Engineer: What are the starting sequences, and how does the binder sit?

The target, an N-acetyltransferase family protein from bacteria: MYNYYIINTVVTFEQETVSSADVVERIAGVHQAGLPWLVAELADGPPAESAAAPADGPSQQAPPELAPETSSPELVGYAYATGWKSRPAYRYTTEVSVYVAPGREGLGVGSALYGRLLPEIASLGIHVALGGITLPNIGSVALHEKFGFHKVAHLEEVGFKFGRWIDVGYWQRTL

The starting design, a 63-residue minibinder: MSLDFLESEYTEVEVSEEELRRLLKEYYEEKRNNPDEDILILLMPLKNGNFRIRVYRRKKKKR

The two are predicted to dock like this:
């Protein structure tokens, strides 16, 4: 059912924060909703022996051989759409999500992903896209506004991650 | 900024998983033979088990 290649590449990308079971569940939900999931790979990737830990994240003690460099392409980002609310009235609204690999910002990856994702969901009859952004995040805000989203909400301390409360803003675009 | 792949030429094809593996190797070989070119590959899995692939190519820009 779920494509093994996509699951393995996304798990590798998220190795520090999510289980493969969590990735499988996210992909399955998108697939069951008939919504798209996109993966971006850059053939210009480095030798990738430098699977560096996040600079300000929790300390990670991954075994060295757990991240073997392979001849397979390197994931530099992904994006997908999920249903916003389960009630039928909201079936034409999706939440969209985009992630770009640390160290790969500013290369146009996010723009390539949204440039493919947004027309795709529009062709499926989606009327509104919502983007939730953990704040502050100047790059993500700029990306969303580049693609015609505008800010509609700032929710204070609605998330809890890495031992701290986080704000989430919402940006909205009619397709 | 000229770093935006959206302004680059692209190709788009639908392939099986087996063909995808071959094409990915070809794209890496193409990059090896053309180091001044960036190749960005977007992969979208389809319900039928195939992939829709969009491939952007642009001249590398050094910062």
């Amino acid at each position: 059912m779920y494509n093994y290649y996509i699951i393995n590449t996304v798990v590798t990308f998220e190795q520090e924060t999510v289980s493969s079971a969590d990735v499988v569940e996210r992909i399955a939900g998108v697939h069951q909703a008939g919504l798209p999931w996109l993966v971006a790979e850059l053939a210009d990737g480095p030798p990738a022996e430098s699977a560096a830990a996040p600079a300000d994240g929790p300390s990670q003690q991954a075994p060295p051989e757990l991240a073997p460099e392979t001849s397979s392409p390197e994931l530099v980002g992904y994006a997908y759409a999920t249903g916003w609310k389960s009630r039928p009235a909201y079936r034409y609204t999706t939440e969209v999500s985009v992630y770009v690999a640390p160290g790969r910002e500013g290369l146009g990856v996010g723009s390539a992903l949204y440039g493919r994702l947004l027309p795709e969901i529009a062709s499926l009859g989606i009327h509104v896209a919502l983007g939730g952004i953990t704040l502050p995040n100047i790059g993500s805000v700029a990306l969303h506004e580049k693609f015609g989203f505008h800010k509609v909400a700032h929710l204070e301390e609605v998330g809890f991650k890495f031992g701290r409360w986080i704000d989430v803003g919402y940006w909205q675009r009619t397709l | 900024m000229s770093l935006d792949f959206l302004e680059s030429e692209y190709t788009e094809v639908e392939v099986s998983e087996e063909e995808l593996r071959r094409l990915l190797k070809e794209y890496y070989e193409e990059k090896r033979n053309n180091p001044d070119e960036d190749i960005l590959i977007l992969l979208m899995p389809l319900k039928n088990g195939n992939f829709r692939i969009r491939v952007y190519r642009r001249k590398k820009k050094k910062r």

Analyst: All structures and binding outcomes here are computed predictions, not lab measurements. The binder's second strand pairs with a target strand, with backbone hydrogen bonds from binder I39, I41 and L43 to target A43, E41 and V39. Binder L40 and L42 add hydrophobic packing, the binder's helix rests against target Y5, A43 and P73, and an early binder loop reaches target S111, K146 and F147.

Engineer: Would I41V, L43P and K60Y tighten or loosen the grip on the target?

Analyst: Loosen it greatly, in the prediction, leaving no reliable pose. Binder L43 packs against target Y5, I6, V39 and E41. Proline lacks the backbone NH used in strand pairing, so it is a plausible culprit, though I41V also trims that strand and K60Y removes a salt bridge to target D44.

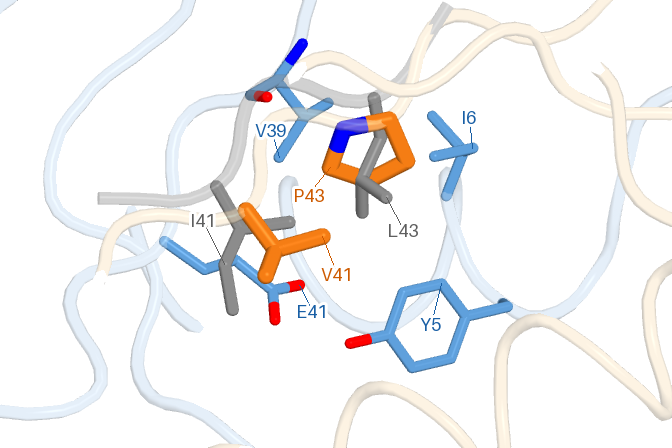
L43P and I41V overlaid on the earlier pose, with old side chains gray, new ones orange, and target Y5, I6, V39 and E41 blue. Each close-up shows one of several predicted models, with close polar atoms joined by dashes; only those that persist from model to model count as bonds in the text.

Engineer: Are L20E and L40S worth making?

Analyst: Probably not; binding is predicted to fall steeply, and the binder's placement becomes uncertain. Binder L40 lies against target L42, while binder L20 only grazes target Y5. Making both polar may cost interface packing and destabilize the binder's own fold.

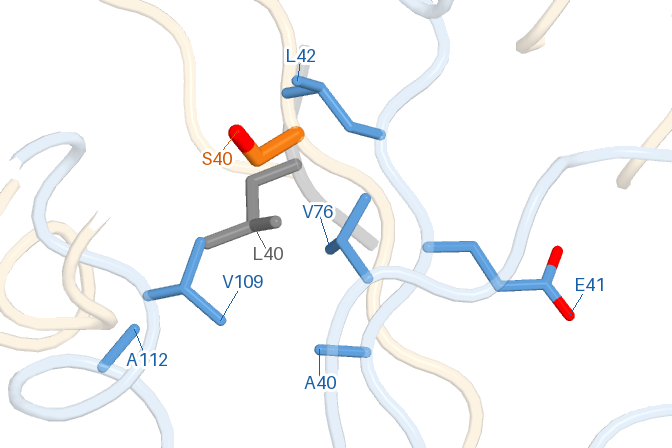
L40S overlaid on the earlier pose, near target L42, V76 and V109.

Engineer: Do E12M and L42I damage the interface?

Analyst: Yes, binding likely suffers. Binder position 12 loses its salt bridge to target R116. Isoleucine at binder 42 keeps target A40 and A112 but trades R116 for L38 and L113. Either change could be responsible.

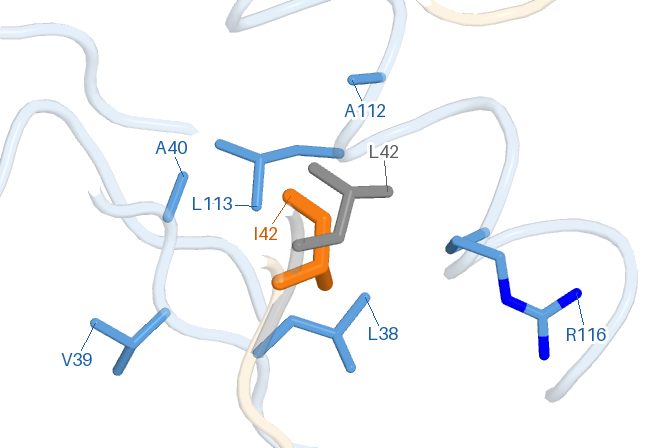
L42I among target L38, A40, A112, L113 and R116.

Engineer: Do E17V, L40R and L43Y give better affinity than the baseline?

Analyst: No, far poorer predicted affinity, with no dependable pose. Valine cannot keep binder E17's hydrogen bond to target N3. Arginine brings charge beside target L42, and tyrosine may crowd target Y5 and I6, but their effects cannot be separated.

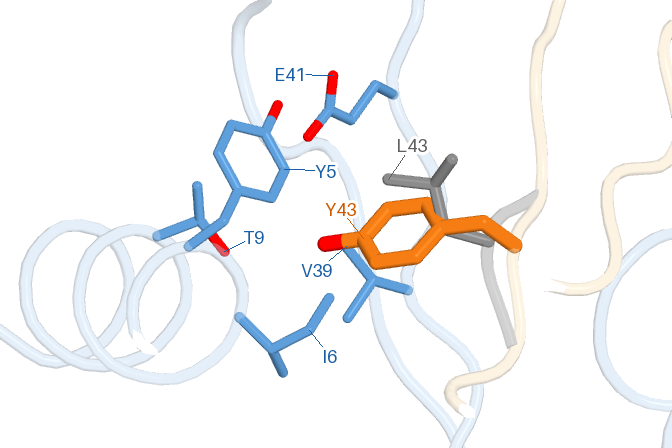
L43Y overlaid on the earlier pose, near target Y5, I6 and V39.

Engineer: Is the variant with L6F and L40F worse at binding?

Analyst: Yes, it is predicted to be worse. Binder F6 adds target A112 and G115 to its contacts. Binder F40 leaves target L42 for A40, V76, V109 and A112, and binder L43 loses target I6. Touching more residues need not mean a better fit.

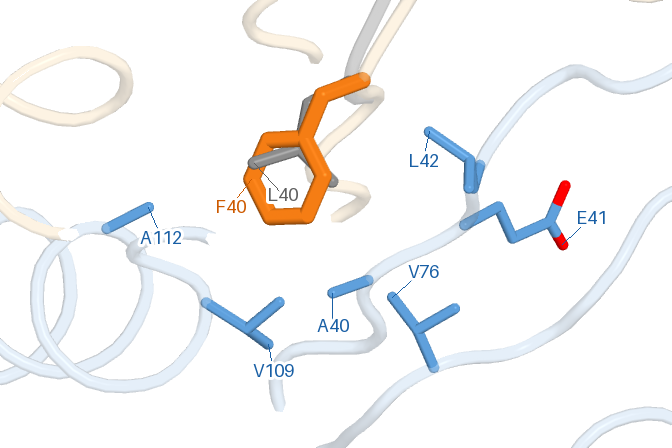
L40F among target A40, L42, V76, V109 and A112.

Engineer: Is it a worse binder after L3K, L6H and K62D?

Analyst: No, it is expected to bind better, and this becomes the baseline. Binder H6 meets target S111 and F147 as leucine does, while binder K3 and D62 make no lasting contact. Binder P45 gains target Y2, but other contacts disappear, so the interface offers no clear explanation.

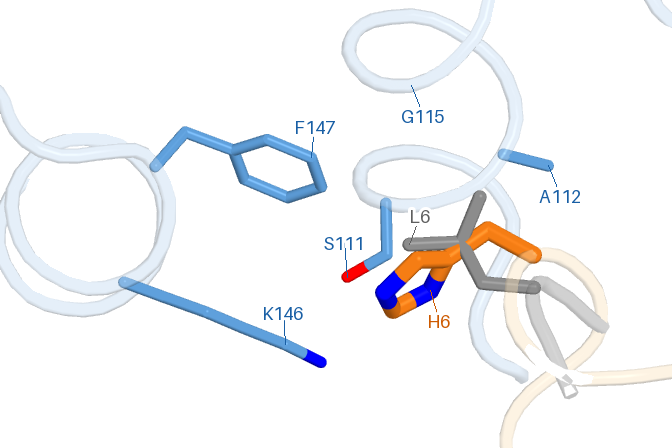
L6H beside target S111 and F147.

Engineer: Would K3Y, H6F, K31A and R52I tighten or loosen the grip?

Analyst: Tighten it, by prediction, and all four carry forward. Binder F6 adds target K146, and neighboring binder F5 gains packing against target L42 and L107, plus a backbone hydrogen bond to the latter. Binder A31 keeps target A43 and D44 with less bulk. Binder I52 removes a positive charge near target R116, while binder Y3 has no stable partner. This round cannot apportion the credit.

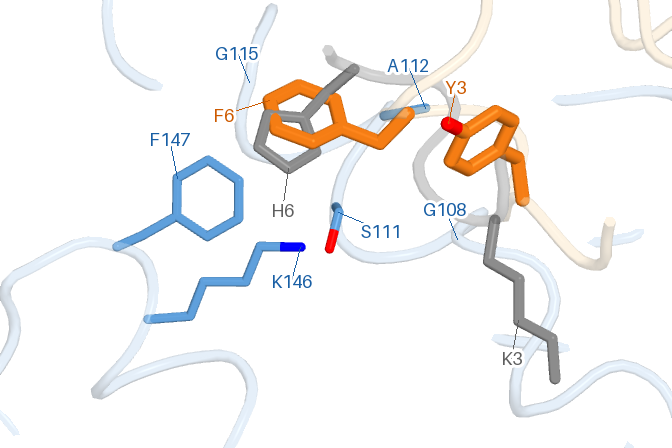
H6F and K3Y with target G108, S111, K146 and F147.

Engineer: What about F6M, Y28V, P45I and Y56V? Worth it?

Analyst: Not for binding; little difference is expected, so the baseline stays. Binder positions 6 and 56 lose their contacts, and 28 loses hydrogen bonds to target Y5 and E41. The pose shifts, and binder I45 forms backbone hydrogen bonds with target H31 and W37, perhaps compensating.

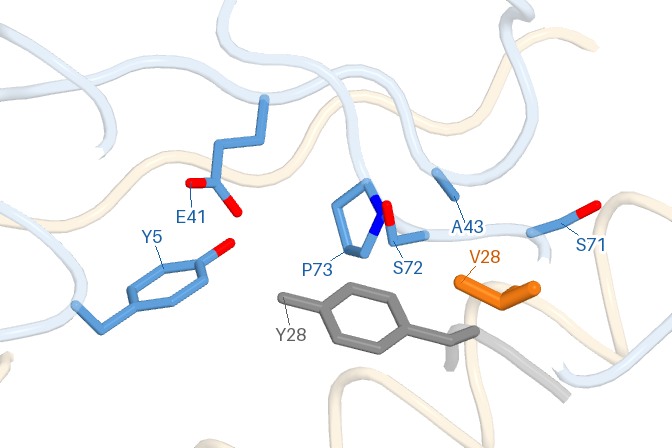
Y28V near target Y5, E41, A43 and P73.

Engineer: Can you tell me whether E12D, E17I, I39M and L42A damage the interface?

Analyst: Yes, binding likely suffers badly. Binder L42 fills the space between target A40, A112 and L113, which alanine hardly reaches. The shorter binder D12 loses the salt bridge to target R116. Binder M39 keeps its strand pairing and I17 gains target Y2, so I suspect the two shortened side chains.

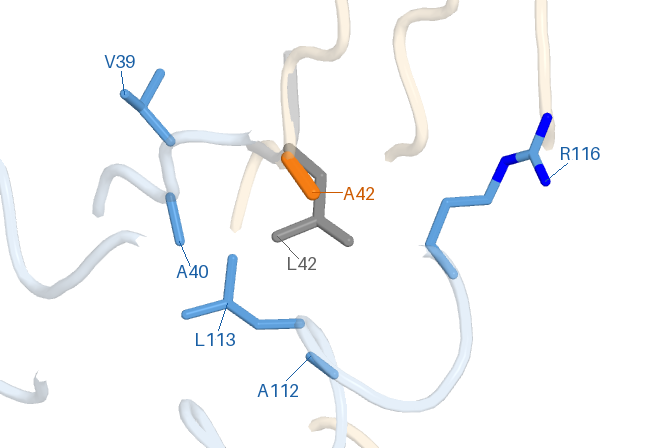
L42A facing target A40, A112 and L113.

Engineer: Do F6L, A31K and I52R improve affinity over the baseline?

Analyst: No, modelled affinity is poorer. Binder L6 comes away from target S111, K146 and F147, and binder F5 lets go of target L42 and L107. Binder K31 keeps alanine's partners, and R52 returns positive charge near target R116. The loosened loop may contribute.

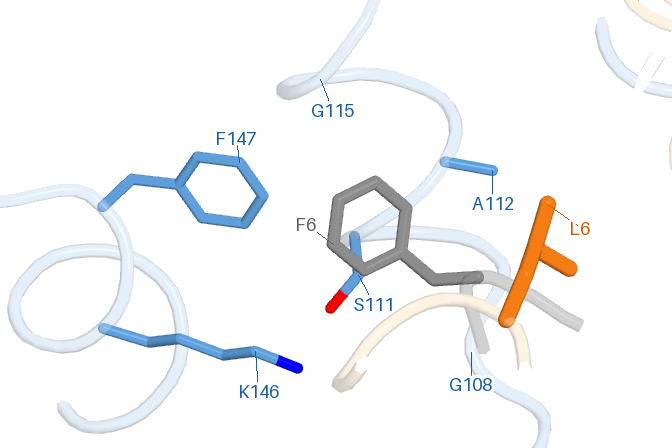
F6L near target S111, K146 and F147.

Engineer: Is the F6L, A31K, K47P and Y56F variant worse than the baseline?

Analyst: Yes, its computed binding is worse. Binder L6 retains only target S111, and binder F5 again loses its backbone bond. Binder F56 keeps target A112, and position 47 has little contact to lose. Binder K31 gains a salt bridge to target D44, which does not rescue the variant.

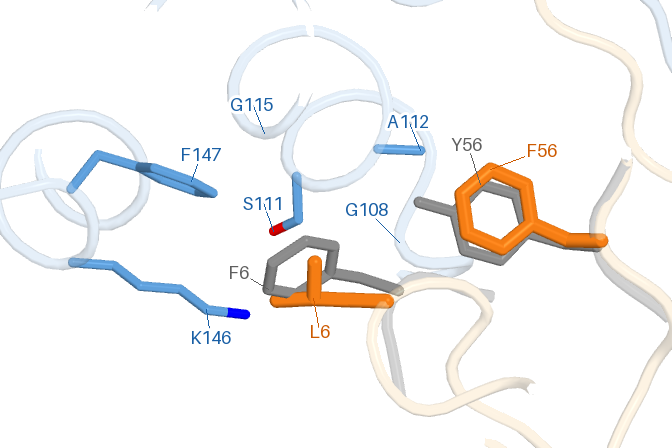
F6L and Y56F with target S111, A112 and F147.

Engineer: Does it bind worse after N34D, P45L, K47G and F51L?

Analyst: No, it is predicted to bind about the same, and the baseline stands. Binder positions 34, 47 and 51 have at most glancing contacts before and after. Position 45 swaps packing against target Y2 and I6 for a backbone bond with target W37, plausibly because replacing proline frees an NH.

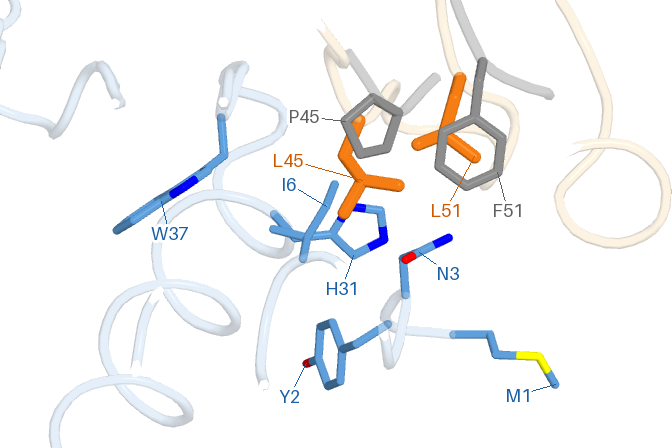
P45L and F51L near target Y2, N3, I6 and W37.

Engineer: Would D4A and F6A tighten or loosen the grip?

Analyst: Neither, likely, so they are not kept. Binder A4 only brushes target L107 and G108, where aspartate packs. Binder A6 touches target S111 and A112, giving up K146 and F147. Binder F5 keeps its contacts, and the ring at position 6 looks dispensable here.

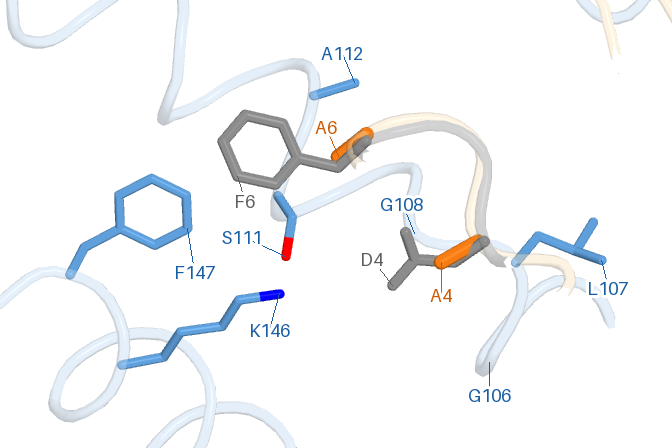
F6A and D4A with target L107, G108, S111 and F147.

Engineer: Are F5H, L42D and Y56L worthwhile?

Analyst: Probably not; a large drop in binding is predicted, with no settled pose. Aspartate at binder 42 would bury a charge among target A40, A112 and L113, which is usually costly. The other changes alter side chains resting against target L42, L107 and A112, and may share the blame.

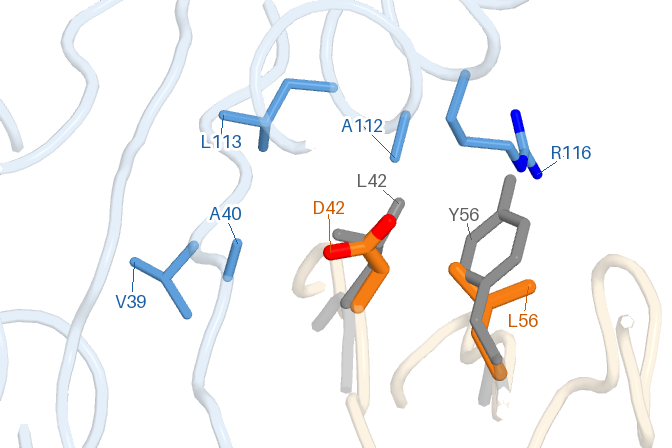
L42D and Y56L overlaid on the earlier pose, near target A40, A112 and L113.

Engineer: Do Y28G, L40I, R54E and Y56L harm the interface?

Analyst: Yes, binding likely suffers severely. Binder E54 turns a like-charge pairing with target R116 into a salt bridge, and binder L56 keeps target A112. But binder G28 loses nearly all of tyrosine's contacts, I40 loses target V109, and binder F5 detaches as the pose shifts. Glycine may also weaken the helix.

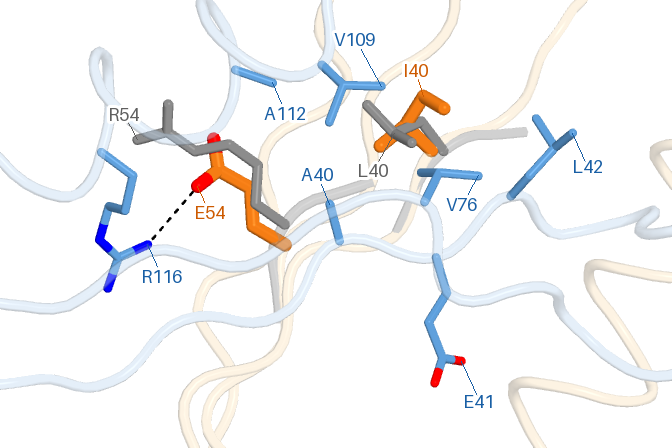
L40I and R54E with target L42, V109 and R116.

Engineer: Do E9D, A31K and I52R give better affinity?

Analyst: No, poorer affinity is expected. Binder position 9 stays off the target, K31 bridges to target D44, and binder R52 sits near target R116. Binder D38 also approaches the like-charged target D44. Each round restoring K31 fares worse, which suggests alanine suits that spot, though A31K never appears alone.

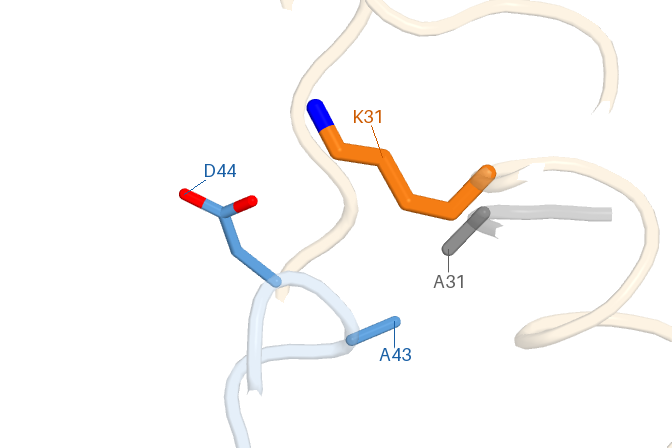
A31K beside target A43 and D44.

Engineer: Is the Y3K and I52R variant worse at binding?

Analyst: No, it is predicted to be better, and both changes are kept. Binder position 3 still has no stable contact, and R52 again neighbors the positive target R116. Binder Y28 moves from target E41 and A43 toward S71 and S72. These contacts do not explain the gain, but it makes I52R a less likely cause of the earlier losses.

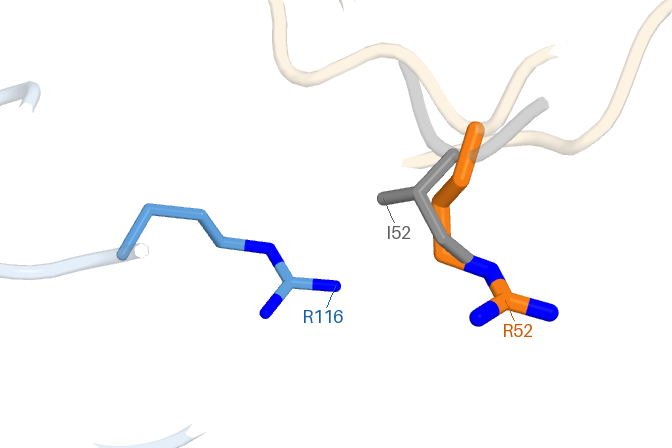
I52R beside target R116.

Engineer: Which design comes out best overall?

Analyst: That one, carrying L3K, L6F, K31A and K62D relative to the start. Its predicted binding is far better, and its interface is modelled with confidence.

The final sequence: MSKDFFESEYTEVEVSEEELRRLLKEYYEEARNNPDEDILILLMPLKNGNFRIRVYRRKKKDR

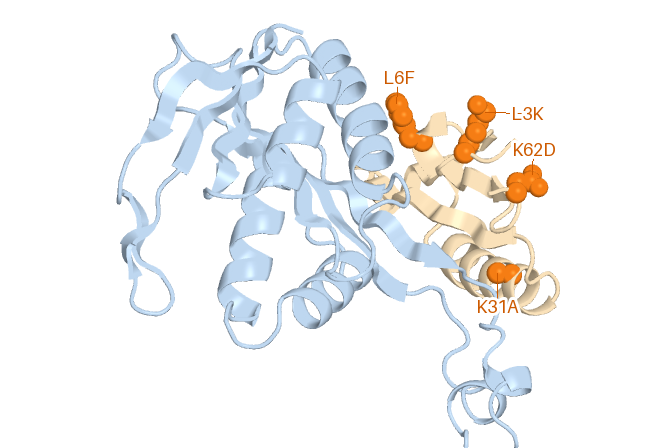
The final complex, with the target pale blue, the binder pale orange, and side chains that differ from the start as orange spheres.

Engineer: So what does this target want from a binder?

Analyst: The predictions favor an intact strand, with binder I39, I41 and L43 paired to target A43, E41 and V39. They favor leucine at binder 40, against target L42 and V109, and at binder 42, against target A40, A112 and L113. Every variant altering binder 40, 42 or 43 fares worse, always alongside other changes. Avoid proline, charged, polar or tiny side chains there, and distrust even hydrophobic swaps.

Around that strand, they favor binder F5 against target L107, binder E12 bridging to target R116, and small alanine over lysine at binder 31, beside target A43 and D44. Binder positions 6, 45, 47 and 51 appear more tolerant. Avoid judging by charge pairs alone: several losing variants gain a salt bridge, while the best design keeps binder R52 and R54 beside target R116.